The starting design is a nanobody that sits against a largely helical surface of its target, a DNA-binding protein from Pseudomonas. Structures and binding outcomes alike come from computational prediction and have not been measured.

Target sequence: MSKKITYEELMGLIAEAAVNHQQAETQRNSLRRELNALYKTYFTAYGHPYPNEPRKRIDPEDERFSGVLRFTDAAFQRWLAARYLTTSTKRKMRTLIQRLERSL

Starting nanobody: QLQLVESGGGLVQPGGSLRLSCEASGFILRFYITGWYRQAPGKQRELVAFITLLGGTLYADSVKGRFTISRDNAKNTVYLQMNSLRPEDTAIYYCAKEDRDFFPGSDDRELYWGKGTPVTVSS

Here is the predicted structure of the unmutated complex.
């Protein structure tokens, strides 16, 4: 059976998982800032469809927002992937920590 | 009055296939991130797959190459085709819709869940 792991090996896996989670979180936050900047770029270039309500929530079912949603879609998909990776790496780290707690 | 109704779960032997369906009402599904999560007994609910507004897809590493998410906009329905099923795929499968905010600087999100459909893969 290859399931036996030393304390030192488990601590090494936890450290690696923590670094991976921190890197994923940093990337997610950076991509969110880029996405938000693209919304501002679009509205500066093409105008907000509700000029008296510039903080109106973007409703994907509202056709007047379809242009900005197309403009931002690639950045939006990159941010979503980074968000998933952040959650996935956090969960892996927590699972390894729980394994350590059971072995104490 | 949003609703998500899952169906298509059941008992299947390892190596088998199932197709899950999730019909949405109260919103137009293609305008949101929708997808599938699963929860095995004693474990946290985990993402399986999702599909985006413009059709982009993402899969958990554990299901890549075996599961396929798809959407039928005319039926307001999202599907999960599950092939090469393994005992570790045993879980309650939930359809989810992400309620989200596109405001600059907002990271808030809420998941709206269906009732779930159980899948058992047993030897």
């Amino acid at each position: 059976m290859s399931k036996k792991i030393t304390y030192e090996e488990l601590m090494g896996l936890i450290a690696e998982a923590a670094v991976n989670h921190q890197q994923a979180e940093t990337q997610r936050n950076s991509l969110r800032r880029e996405l938000n900047a693209l919304y501002k770029t679009y509205f500066t270039a093409y105008g907000h469809p509700y000029p008296n309500e510039p903080r109106k929530r973007i409703d994907p079912e509202d056709e007047r927002f379809s242009g900005v949603l197309r403009f931002t879609d690639a950045a939006f998909q990159r941010w979503l992937a980074a968000r998933y990776l952040t959650t996935s790496t956090k969960r892996k780290m927590r699972t390894l920590i729980q394994r350590l707690e059971r072995s104490l | 009055q949003l609703q998500l109704v899952e169906s298509g779960g059941g008992l299947v032997q390892p190596g088998g296939s199932l197709r899950l369906s999730c019909e949405a009402s109260g919103f137009i599904l293609r305008f949101y991130i929708t997808g599938w999560y699963r929860q095995a007994p004693g474990k946290q609910r985990e993402l399986v797959a999702f599909i985006t507004l413009l059709g982009g897809t993402l899969y958990a590493d554990s299901v890549k190459g075996r599961f396929t998410i798809s959407r039928d906009n005319a039926k307001n329905t999202v599907y999960l085709q599950m092939n090469s099923l393994r005992p570790e795929d045993t879980a309650i499968y939930y359809c989810a819709k992400e309620d989200r905010d596109f405001f600059p600087g907002s990271d808030d999100r809420e998941l709206y869940w269906g009732k779930g459909t159980p899948v058992t893969v047993s030897s």

Numbering runs sequentially along each chain, without an antibody scheme. All three binding loops take part: CDR1 meets target Pro60 and Glu61, CDR2 lies along the helix carrying target Asp73, Leu80 and Tyr84, and CDR3 reaches target Tyr39, Arg57 and Phe76. Each trial swaps binder residues in the parent, the best design so far.

Trial 1 swaps tyrosine 32 to isoleucine, and predicted affinity is far lower. Tyr32 rests against target Glu61 and hydrogen-bonds to it. An isoleucine side chain cannot make that bond, which may explain the loss, although the variant cannot be placed reliably on the target.

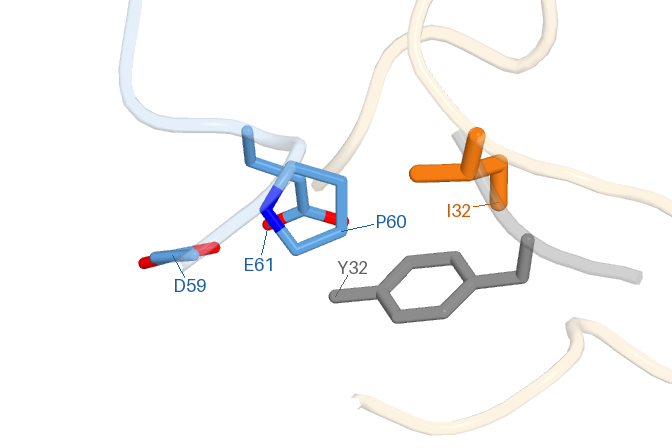
Tyrosine 32 (gray, old) to isoleucine (orange, new), with target Asp59, Pro60 and Glu61 (blue). These views use one predicted model apiece and draw its polar contacts as dashes; the text goes by what most predictions agree on, which may be fewer bonds.

In trial 2, arginine 109 to asparagine leaves predicted affinity about level. Arg109 lies near target Arg83, another positive charge, whereas neutral Asn109 only grazes it. Neither relieving that pairing nor gaining a salt bridge from binder Asp107 to target Arg28 brings a clear benefit, and the parent stays.

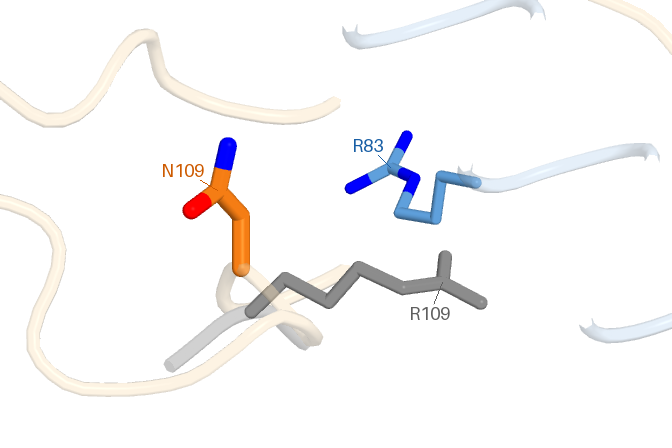
Arginine 109 to asparagine, beside target Arg83.

Trial 3 combines glutamate 98 to tryptophan with phenylalanine 102 to valine and underperforms in silico. In the parent, Glu98 forms a salt bridge with target Arg83, and Phe102 nestles among target Tyr39, Ile58, Pro60, Leu69 and Phe76. Losing either the charge or the ring could be responsible, and the variant's placement is too uncertain to show new contacts.

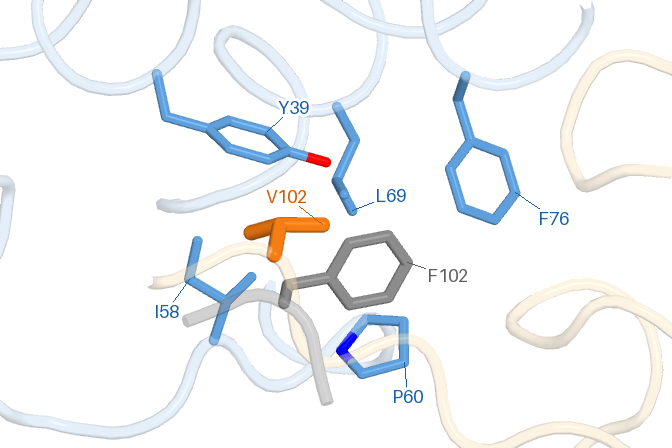
Phenylalanine 102 to valine, with target Tyr39, Ile58, Pro60, Leu69 and Phe76.

Trial 4, aspartate 108 to glutamine with glutamate 110 to lysine, is predicted to bind more tightly. Neither position touches the target consistently before or after, although binder Ile28 gains a backbone hydrogen bond to target Glu61. The swaps make CDR3 less negative and may act indirectly. Both are carried forward.

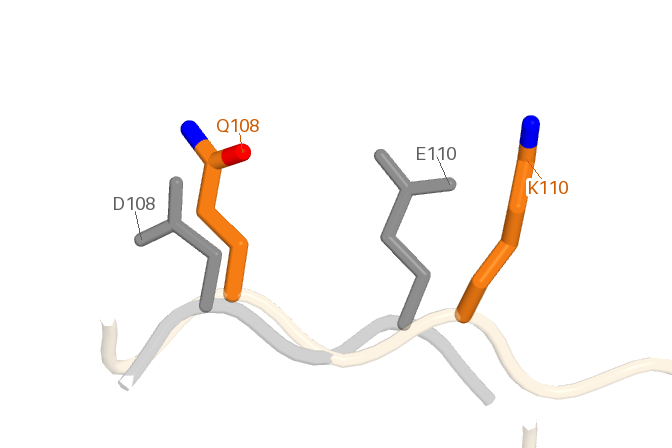
Aspartate 108 to glutamine and glutamate 110 to lysine, with no target residue near enough to draw.

Swapping threonine 57 to isoleucine in trial 5 raises predicted affinity. Thr57 only brushes target Gln77, Ile57 has no lasting contact, and the backbone bond from binder Ile28 to target Glu61 disappears. The contacts do not explain the gain. Ile57 joins the parent.

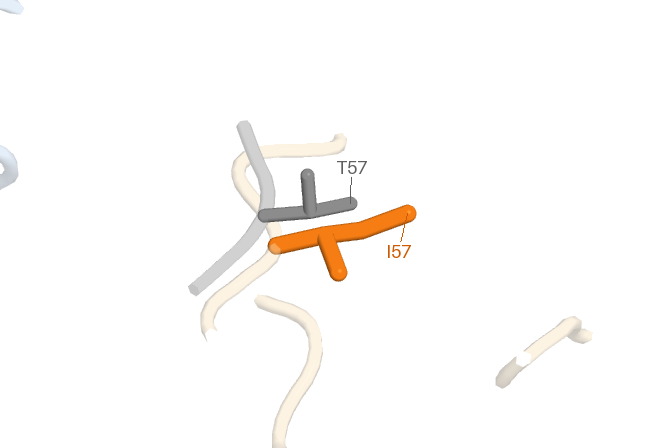
Threonine 57 to isoleucine, with no target residue within drawing range.

Trial 6 takes threonine 52 to leucine and is predicted to bind more weakly. Thr52 skims target Gln77 and Leu80, while the larger leucine presses against both and against target Phe76. Among other shifts, binder Leu54 loses touch with target Arg70, so the extra bulk may displace neighboring parts of CDR2.

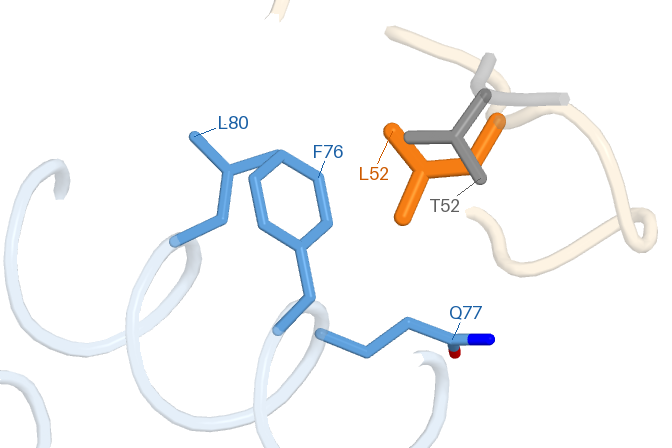
Threonine 52 to leucine, with target Phe76, Gln77 and Leu80.

With leucine 54 to phenylalanine in trial 7, predicted affinity is far higher. Leu54 lies against target Arg70 and Asp73, and Phe54 keeps those contacts while also reaching target Leu69. The broad, flat ring plausibly covers more nonpolar surface on this helix. Phe54 is carried forward.

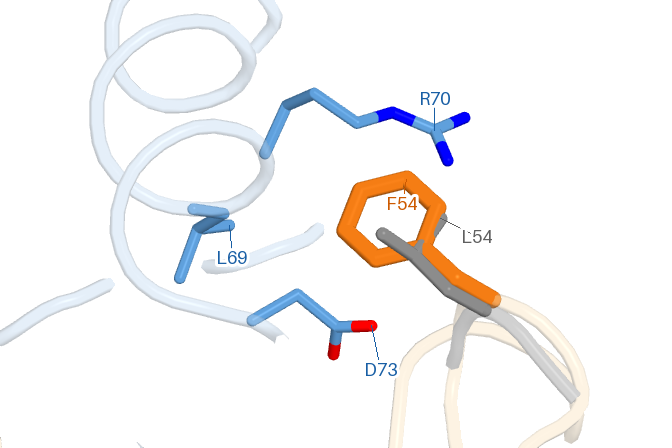
Leucine 54 to phenylalanine, with target Leu69, Arg70 and Asp73.

Trial 8 pairs phenylalanine 54 to methionine with glycine 56 to serine and greatly underperforms in silico. Met54 retains target Asp73 but loses Leu69 and Arg70. Ser56 hydrogen-bonds to target Gln77, which glycine hardly reached. Losing the ring probably outweighs that bond, though a cost from serine cannot be excluded.

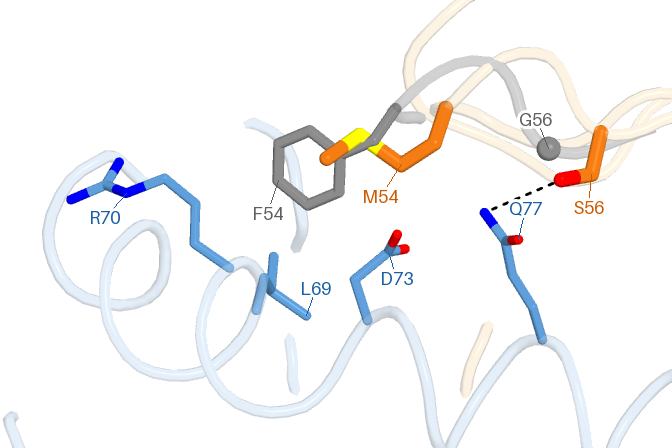
Phenylalanine 54 to methionine and glycine 56 to serine, with target Leu69, Arg70, Asp73 and Gln77.

In trial 9, tyrosine 32 to lysine and arginine 109 to glutamine together lower predicted affinity. Tyr32 covers target Pro60 and Glu61 and hydrogen-bonds to the latter, whereas Lys32 finds no stable partner despite its complementary charge. Gln109 still leans on target Arg83, as arginine did. Trials 1 and 2 suggest that the tyrosine is the costlier loss.

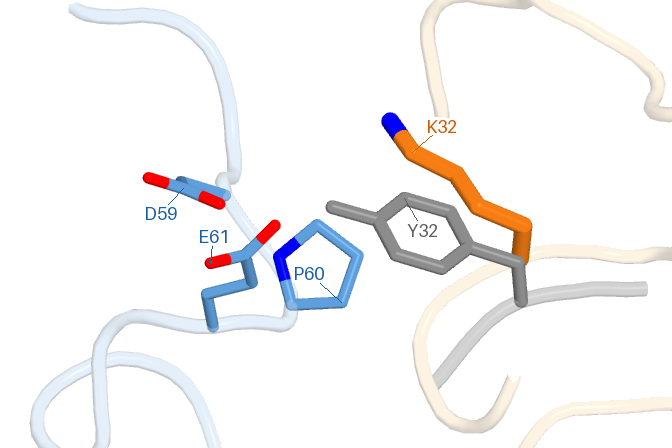
Tyrosine 32 to lysine, with target Asp59, Pro60 and Glu61.

Trial 10, phenylalanine 103 to glycine, performs much like the parent in silico and is not kept. Phe103 touches target Pro54 and Arg55 and makes a backbone hydrogen bond to target Arg32, while glycine makes only glancing contacts. A new salt bridge from binder Asp99 to target Arg57 suggests that the loop rearranges and compensates.

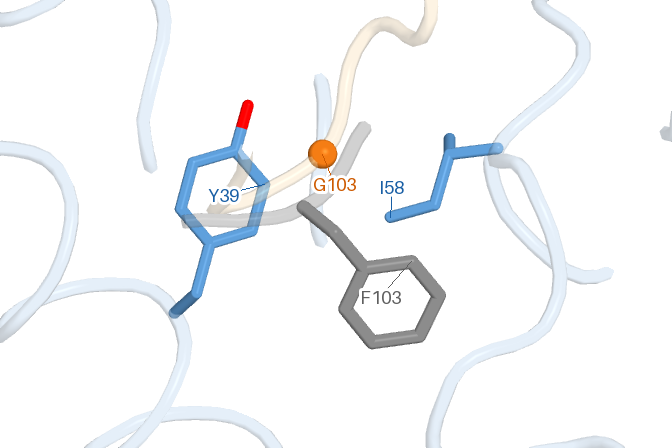
Phenylalanine 103 to glycine, with the old binder overlaid on the new pose near target Tyr39 and Ile58.

Isoleucine 28 to threonine, in trial 11, makes little difference to predicted affinity, and the parent stands. Ile28 contacts target Glu61 and makes a backbone hydrogen bond to it, whereas Thr28 scarcely reaches it. This contact therefore seems dispensable.

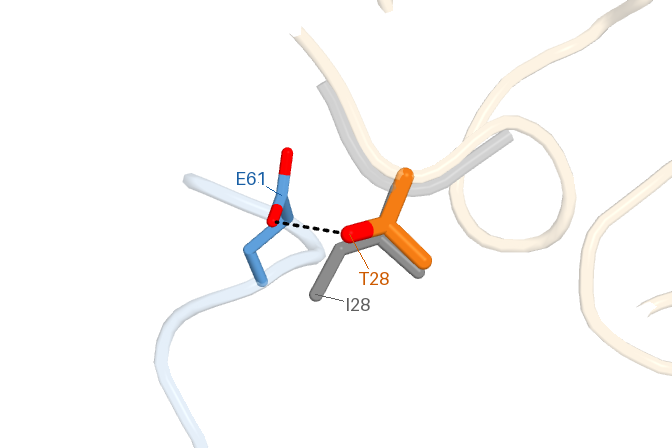
Isoleucine 28 to threonine, beside target Glu61.

Trial 12 swaps phenylalanine 54 to valine and is predicted to bind much more weakly. Val54 touches target Asp73 and Gln77 but gives up Leu69 and Arg70, and binder Ala60 parts from target Tyr84. This single swap suggests that hydrophobicity is insufficient here without the reach of the ring.

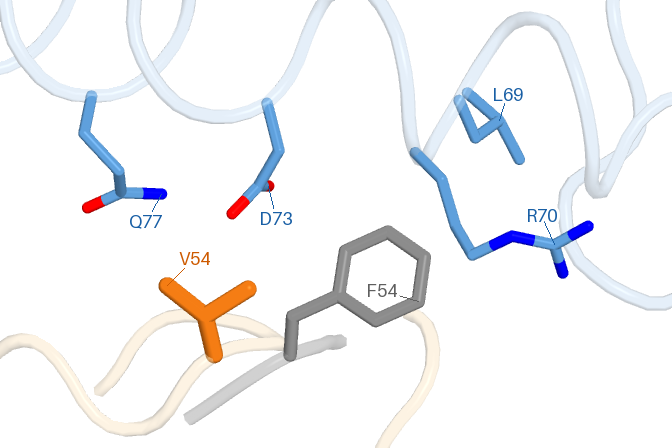
Phenylalanine 54 to valine, with target Leu69, Arg70, Asp73 and Gln77.

Trial 13 joins phenylalanine 54 to histidine with arginine 100 to methionine, and predicted affinity falls sharply. His54 keeps target Leu69 and hydrogen-bonds to Asp73 but loses Arg70. Met100 keeps target Phe76 and gains a backbone bond to Arg57, but lacks arginine's hydrogen bonds to target Tyr39 and Thr72 and its contact with Leu69. The smaller, more polar ring or the missing arginine could each contribute.

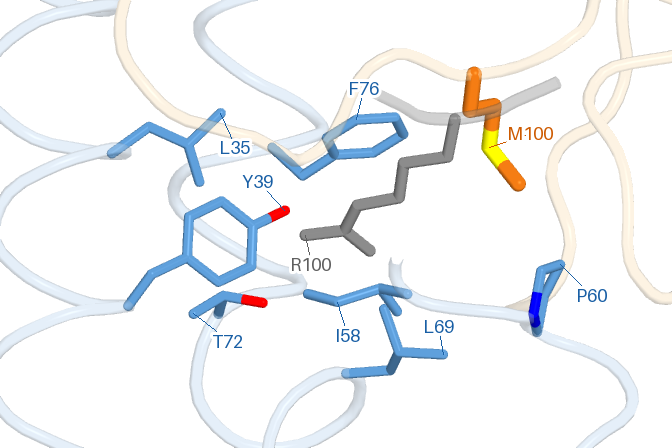
Arginine 100 to methionine, with target residues including Tyr39, Leu69, Thr72 and Phe76.

In trial 14, proline 104 to histidine is predicted to bind about as tightly as the parent and is not adopted. Contact shifts from target Asn36 to Arg55, apparently an even trade.

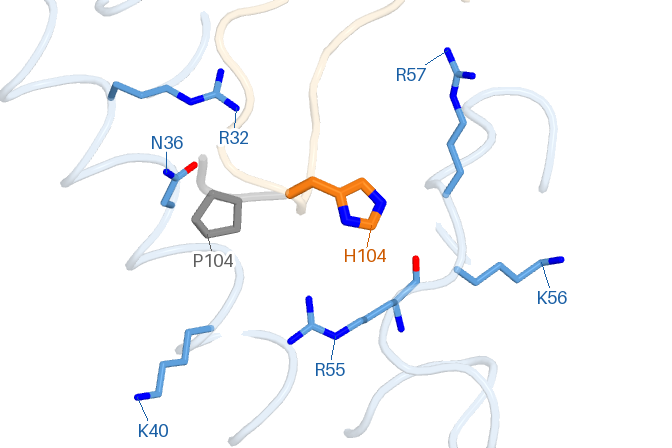
Proline 104 to histidine, with target residues including Arg32, Asn36 and Arg55.

Trial 15, phenylalanine 54 to aspartate with phenylalanine 102 to threonine, underperforms in silico by a wide margin. Asp54 replaces the ring's packing with a negative charge beside target Asp73, which probably repels it. Position 102 meanwhile leaves target Tyr39 and Ile58 for Arg57, so the loss cannot be assigned to one swap.

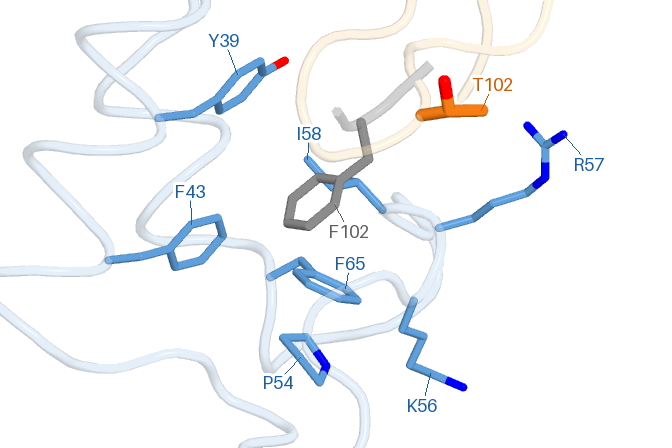
Phenylalanine 102 to threonine, with target residues including Tyr39, Arg57 and Ile58.

With phenylalanine 27 to histidine in trial 16, predicted affinity is lower. Both residues only graze target Glu61, so their direct contacts offer no explanation. Binder Ile28 loses its packing against that glutamate, hinting that Phe27 helps shape CDR1.

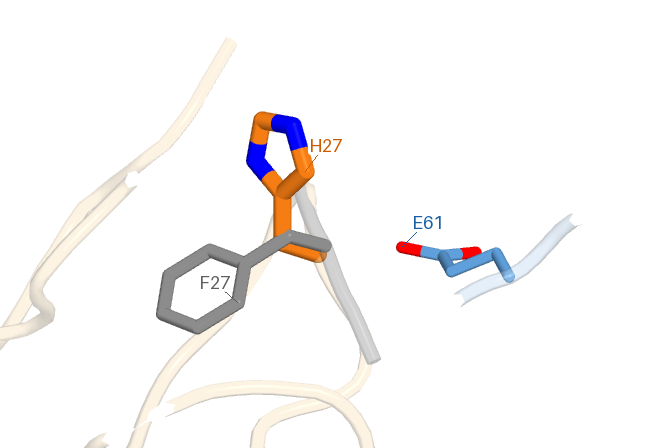
Phenylalanine 27 to histidine, beside target Glu61.

Trial 17 combines isoleucine 28 to tyrosine with phenylalanine 102 to tryptophan and is predicted to bind more weakly. Tyr28 retains little of isoleucine's contact with target Glu61. Trp102 leaves target Tyr39 and spreads along the target loop from Arg55 to Ile58, hydrogen-bonding to the Lys56 backbone. The larger ring may fit the original site poorly, but its effect is not isolated.

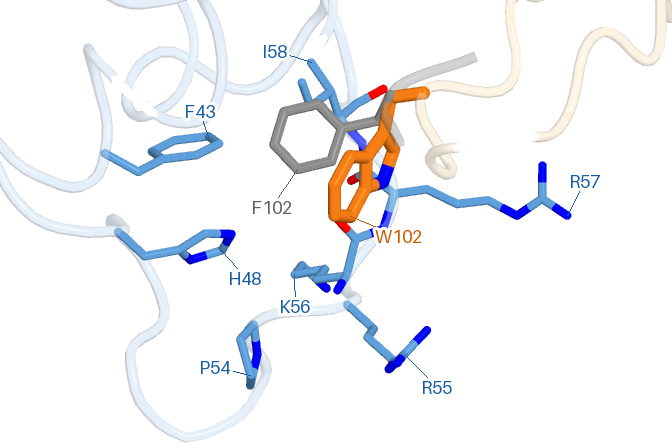
Phenylalanine 102 to tryptophan, with target residues including Arg55, Lys56, Arg57 and Ile58.

The best design is the one from trial 7, which carries Phe54, Ile57, Gln108 and Lys110 and far outperforms the start in silico, with a confidently predicted interface.

Final nanobody: QLQLVESGGGLVQPGGSLRLSCEASGFILRFYITGWYRQAPGKQRELVAFITLFGGILYADSVKGRFTISRDNAKNTVYLQMNSLRPEDTAIYYCAKEDRDFFPGSDQRKLYWGKGTPVTVSS

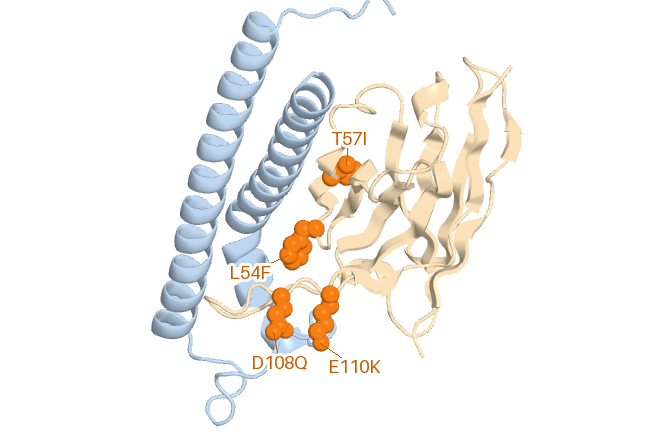
The final complex, with the target pale blue, the binder pale orange and side chains that differ from the start as orange spheres.

Against this target, the predictions most clearly favor two aromatic binder residues: phenylalanine at 54, spanning target Leu69, Arg70 and Asp73, and tyrosine at 32, covering target Pro60 and hydrogen-bonding to Glu61. They also favor keeping Phe27 and a small threonine at 52, which hydrogen-bonds to target Gln77 in the final model. Binder Glu98, Arg100 and Phe102 appear worth retaining for their salt bridge, hydrogen bonds and nonpolar packing, respectively, although each is changed only in combination. Hydrophobic binder residues Ile33, Leu47, Phe50 and Leu58 line the target helix from Phe76 to Tyr84 but remain untested.

Away from direct contact, the predictions favor Ile57 and the Gln108 and Lys110 pair, while binder positions 28, 103, 104 and 109 each tolerate the single swap tried. They disfavor a short side chain at 54, probably an acidic one too, added bulk at 52 and loss of the tyrosine at 32.